# Designing a minibinder for a Mycobacteriales histidine kinase

The target is a histidine kinase from Mycobacteriales: MTDRRDVSSDERLLVERVVGVGDPLRVGWFRYRFGTHRWEWSDEVAAMHGYAPGTQPTTELLLSHKHPRDRDRLEAMITSVEDGGAFSSHHRIVDTNGQVRDVLVVSEPWRDESGAVIGTAGYYIDVTETAEEFRREALDTTLPGVLEARTVIEQAKGALMLVYAISAEQAFRVLRWRSQETNVKLRTIAERVVAELPKVAGDEVKLRTRLDHVLLTAHMPDSVKE

The starting binder: SEEERKKRRRALLRLILRKQVGELQSIKDPIESDPPNPGSPDQKKRLFDQILDALSMFVAVRMEKVGFSDDDIVSFIRKLRRRVRS

Every structure and binding call here comes from prediction rather than measurement.

## Helix 1 and the target's aliphatic side chains

Q: True or false: mutating binder Ile27 to Trp and Pro30 to Val is predicted to cost some binding.

A: True, and the predicted loss is large. Ile27 rests against target Leu25, Val27 and Ile125, but Trp misses Leu25, while Val loses Pro30's contact with target Val27. The bulky indole may fit this patch poorly, though either mutation could be responsible. The starting design remains the parent, the best so far.

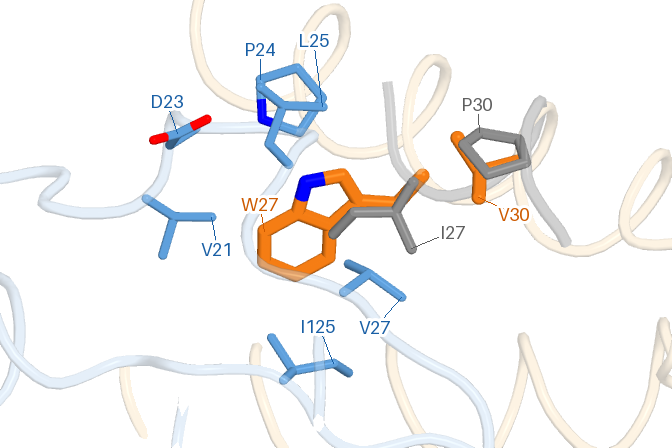
Ile27 to Trp and Pro30 to Val near target Leu25, Val27 and Ile125, with old side chains gray, new ones orange and target residues blue. Here and below, any dashes link polar atoms that lie close in one sampled model; a bond that most other predictions lack is treated as absent in the text.

Q: What impact do Lys19 to Arg and Glu23 to Gln have on predicted binding strength?

A: Predicted strength increases. Both positions keep their packing and add hydrogen bonds to the target's backbone: Arg19 to Gly20, and Gln23 to Asp23. Removing a negative charge near that aspartate may also help, and Arg19's closeness to the positive target Arg4 seems tolerated. This candidate becomes the parent.

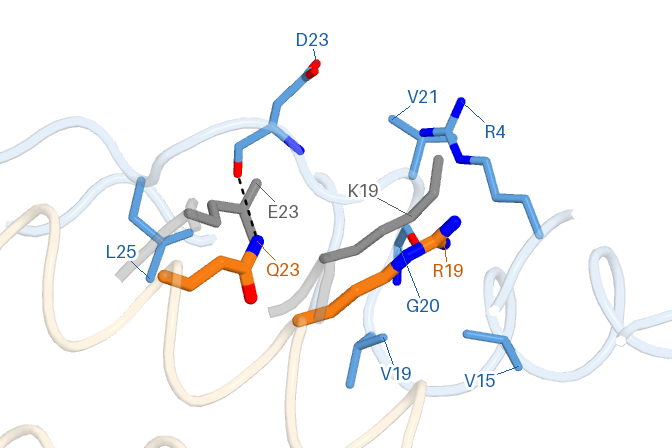
Lys19 to Arg and Glu23 to Gln near target Arg4, Gly20 and Asp23.

Q: In what direction, if any, would Arg19 to Ala and Phe68 to Arg move modelled binding?

A: Sharply downward in the model. Ala19 only grazes target Val19, giving up Val15 and the Gly20 hydrogen bond. Arg68 hardly reaches target Leu14, where Phe68 sat. Both changes plausibly strip away hydrophobic contact, and neither is kept.

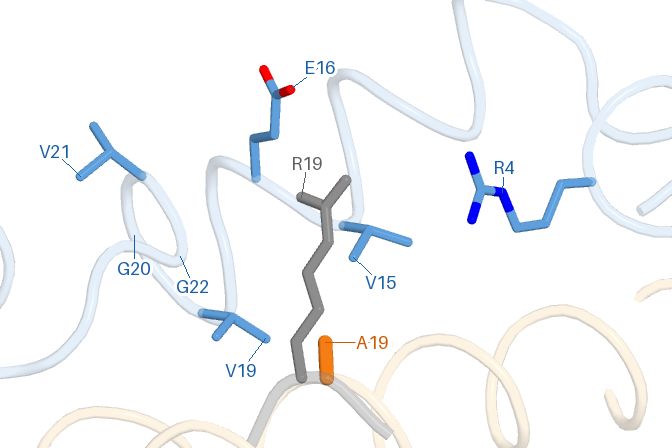
Arg19 to Ala near target Val15, Val19 and Gly20.

## Helix 2 and the neighboring end of helix 1

Q: Suppose we swap Lys44 to Arg and Arg46 to Leu. Would that be a predicted upgrade?

A: No, a predicted downgrade, so the parent stays. Arg46 forms a salt bridge with target Glu108, which uncharged leucine cannot do. Position 44 is marginal with either side chain, making the lost bridge the likelier cause.

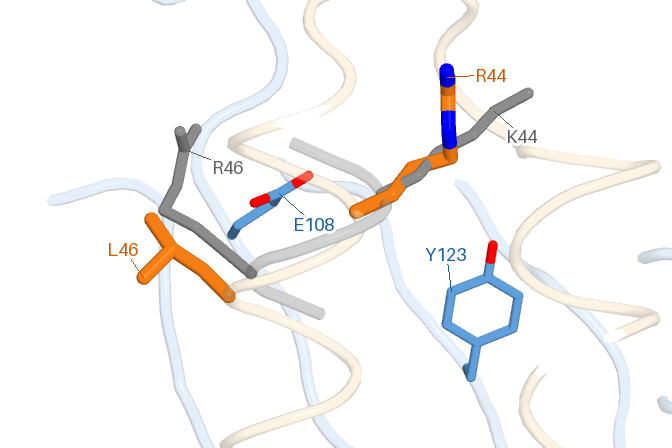
Arg46 to Leu and Lys44 to Arg near target Glu108 and Tyr123.

Q: Are Arg19 to Phe and Arg62 to Tyr expected to increase affinity?

A: No; a large decrease is expected, and both are dropped. The rings find packing partners, Phe19 around target Val15 and Val21, and Tyr62 on target Val18 and Phe134. But the arginines' hydrogen bonds to the backbone of target Gly20 and Thr130 vanish, and the binder shifts. Rigid rings may be hard to accommodate here.

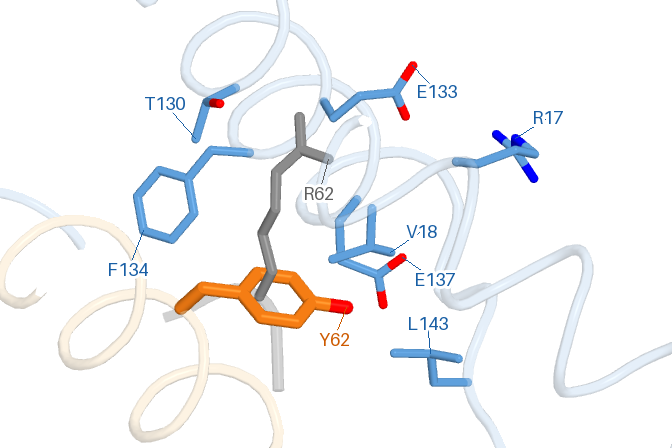
Arg62 to Tyr near target Val18, Thr130 and Phe134.

Q: Is the computed effect of Leu15 to Val and Ile31 to Gln enhancing, neutral or detrimental?

A: Detrimental to computed affinity, so the parent holds. The shortened residue 15 still reaches target Val15 and adds target Asp3. Ile31, however, lies against target Tyr123 and hydrogen-bonds to it through the backbone, whereas Gln makes no lasting contact. That aromatic ring probably prefers a nonpolar neighbor.

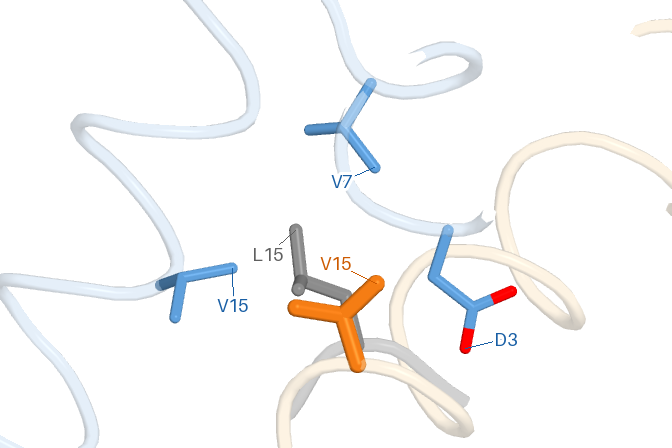
Leu15 to Val near target Asp3, Val7 and Val15.

Q: True or false: Ile31 to Arg with Leu55 to Ser would weaken predicted binding.

A: True, predicted binding drops steeply and the candidate is discarded. The model cannot place it reliably, so its contacts are unknown. In the parent, Ile31 meets target Tyr123 and Leu55 brushes target Leu25 and Val127. Polar replacements plausibly suit neither hydrophobic site.

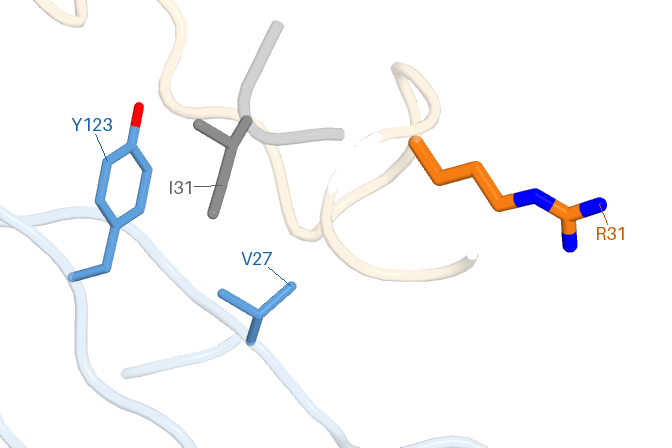
Ile31 to Arg near target Val27 and Tyr123, with the candidate overlaid on the parent's pose.

## The loop and the edges of the interface

Q: How do Pro36 to Leu and Ile77 to Tyr affect modelled binding strength?

A: Modelled strength is essentially unaffected, and the parent is retained. In the binder's loop, Leu36 preserves contact with target Trp29 but loses a backbone hydrogen bond to target Arg31. In helix 3, Tyr77 gives up Ile77's contact with target Trp177. Neither lost interaction appears essential.

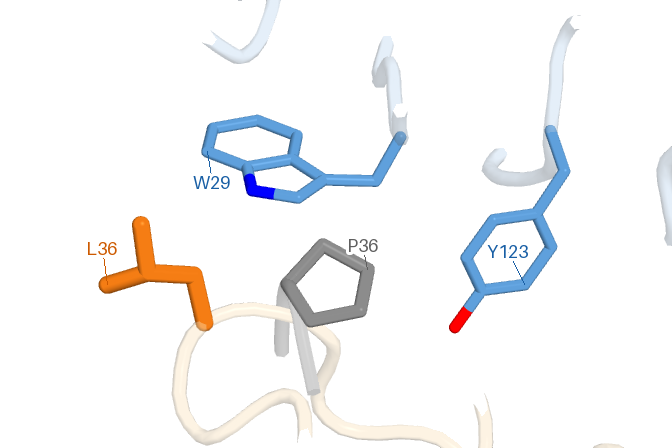
Pro36 to Leu near target Trp29 and Tyr123.

Q: Which way, if at all, would Pro30 to Met and Gln50 to Ile move predicted binding?

A: Neither way; predicted binding stays about level. Met30 keeps target Val27 and also reaches Tyr123, while Ile50 sits on target Val106 as Gln did. The added hydrophobic surface brings no evident benefit, and neither mutation is adopted.

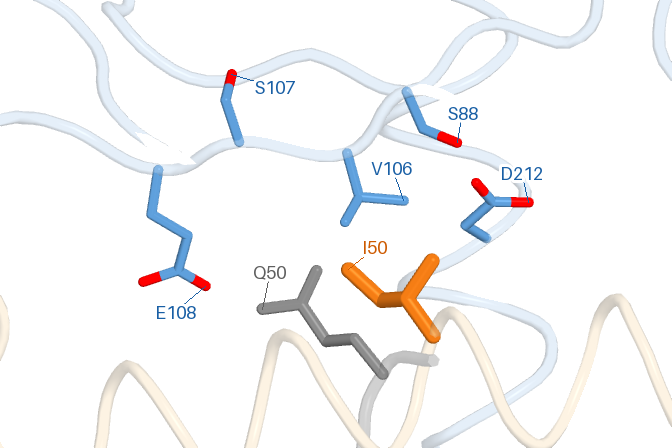
Gln50 to Ile near target Val106, Ser107 and Glu108.

Q: Suppose the binder takes Val66 to Ala and Ile77 to Leu. Is that an upgrade in the model?

A: No, more of a wash in the model, leaving the parent in place. The smaller Ala66 holds target Leu14 but loses Val18, and position 77 again lets go of target Trp177. Those two contacts look dispensable.

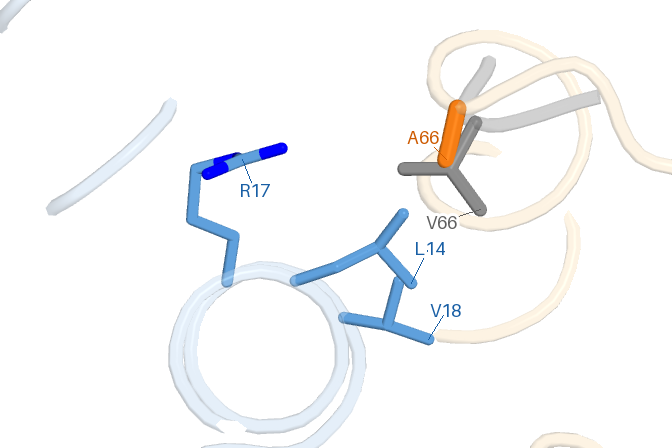
Val66 to Ala near target Leu14, Arg17 and Val18.

Q: Should we expect higher affinity from Glu64 to Asp and Lys65 to Glu?

A: No; little change is expected, and neither carries forward. Shortening residue 64 breaks a salt bridge with target Arg173, and reversing the charge at 65 breaks one with target Glu137. The binder shifts, with Leu47, Ile51 and Leu55 finding new contacts on the target's strands. Those may compensate, or the bridges may contribute little.

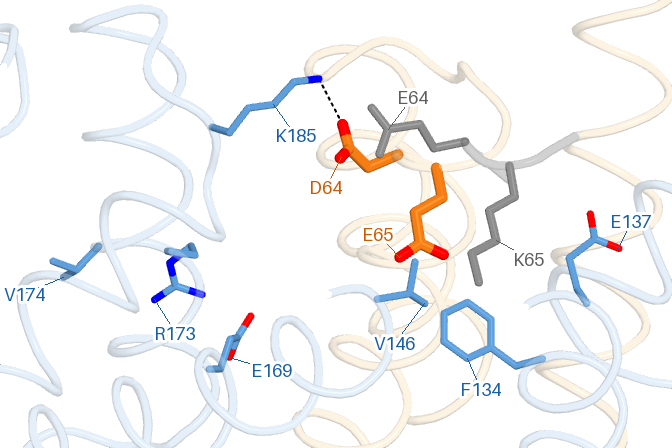
Glu64 to Asp and Lys65 to Glu near target Glu137 and Arg173.

## The helices against the target's strands and Phe134

Q: How would you classify the predicted effect of Gln43 to Arg and Ile51 to Gln: enhancing, neutral or detrimental?

A: Strongly detrimental to predicted affinity, so both are set aside. Residue 43 stays against target Glu108 and moves its hydrogen bond from the backbone of target Pro109 to that of Ala121. Ile51 nestles among target Leu104, Val106 and Ile125, and Gln still meets the last two. Burying a polar amide there is the likelier problem.

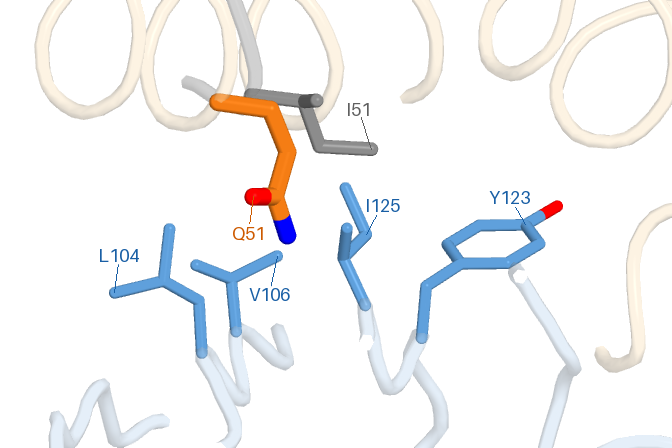
Ile51 to Gln near target Leu104, Val106 and Ile125.

Q: True or false: Leu12 to Pro and Val66 to Pro would cost the binder some computed binding.

A: True, computed binding falls heavily, and the parent stands. Residue 12 leaves target Glu11, residue 66 leaves target Leu14 and Val18, and the pose moves. Proline lacks the backbone NH that a helix needs. Since alanine was tolerated at 66, distorted helices are a plausible explanation.

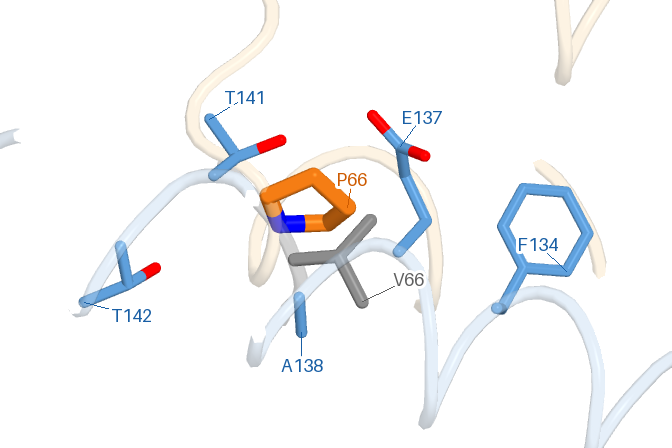
Val66 to Pro near target Phe134, Glu137 and Ala138, with the parent overlaid on the new pose.

Q: What do Asp34 to Asn and Arg62 to Asn do to predicted binding strength?

A: Predicted strength rises, making this the new parent. Asn34 only skims target Trp29 and Tyr123. Asn62 trades a hydrogen bond to the backbone of target Thr130 for one to Val18. As the binder shifts, its Pro36 meets target Ala121 and its Asn37 hydrogen-bonds to target Arg31 and Trp110. Better seating of the loop may explain the gain, though neither mutation can be credited alone.

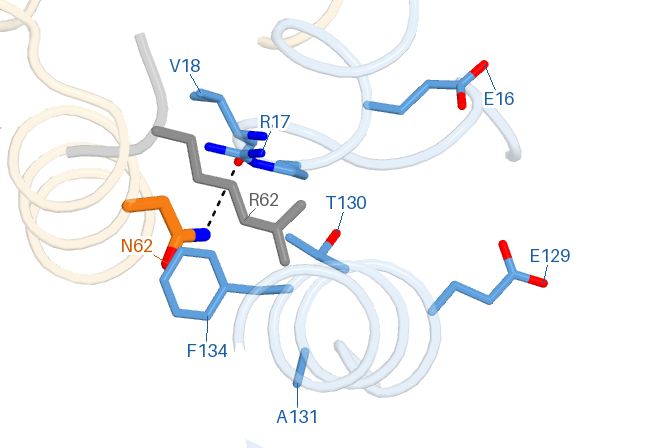
Arg62 to Asn near target Val18, Thr130 and Phe134.

Q: In what direction, if any, would Leu55 to Tyr and Val59 to Leu move modelled binding?

A: Upward in the model, and both are kept. Tyr55 retains target Leu25 and Leu104 and extends to Val127. The pose shifts again: residue 59 moves from target Val19 to Phe134, joined by binder Met63, while helix 1 loses some contacts. The larger side chains probably cover this hydrophobic surface more fully.

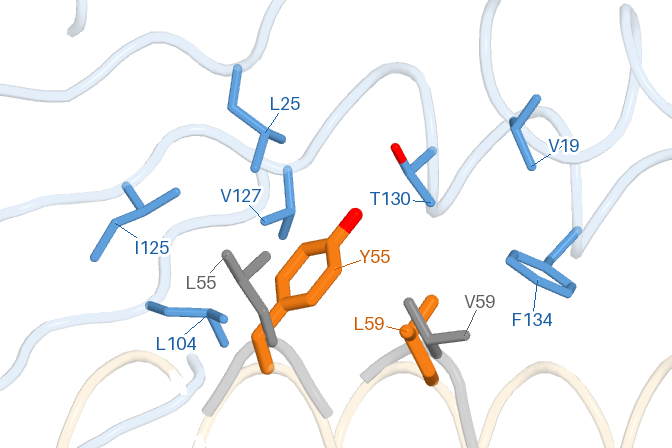
Leu55 to Tyr and Val59 to Leu near target Leu25, Leu104, Val127 and Phe134.

## The interface as a whole

That candidate is the best overall, with a confidently modelled interface and far better predicted binding than the start. It carries Lys19 to Arg, Glu23 to Gln, Asp34 to Asn, Leu55 to Tyr, Val59 to Leu and Arg62 to Asn.

Its sequence: SEEERKKRRRALLRLILRRQVGQLQSIKDPIESNPPNPGSPDQKKRLFDQILDAYSMFLAVNMEKVGFSDDDIVSFIRKLRRRVRS

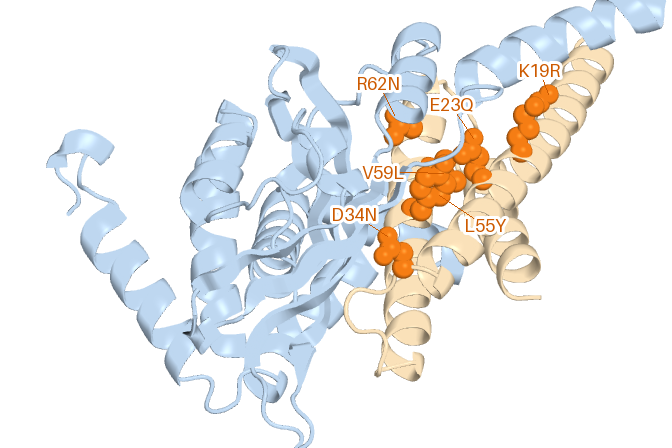
The final complex, with the target pale blue, the binder pale orange and mutated side chains as orange spheres.

The predictions favor a hydrophobic center, although paired mutations leave individual contributions uncertain. Binder Ile27, Ile31, Leu47 and Ile51 supply aliphatic side chains for target Leu25, Val27, Val106, Tyr123 and Ile125. Tyr55 and Phe58 cover target Leu104 and Val127, while Leu59 and Met63 meet target Phe134.

Around that center, they favor a long side chain such as Arg at binder position 19, a compact amide at 62, and hydrogen-bonding Gln23 and Asn37. A positive charge at 46 pairs with target Glu108. Binder positions 36, 50, 64, 65 and 77 appear more forgiving.

They argue against polar replacements at 31 and 51, a small polar residue at 55, Trp at 27, aromatic rings at 19 and 62 together, and new prolines within the helices.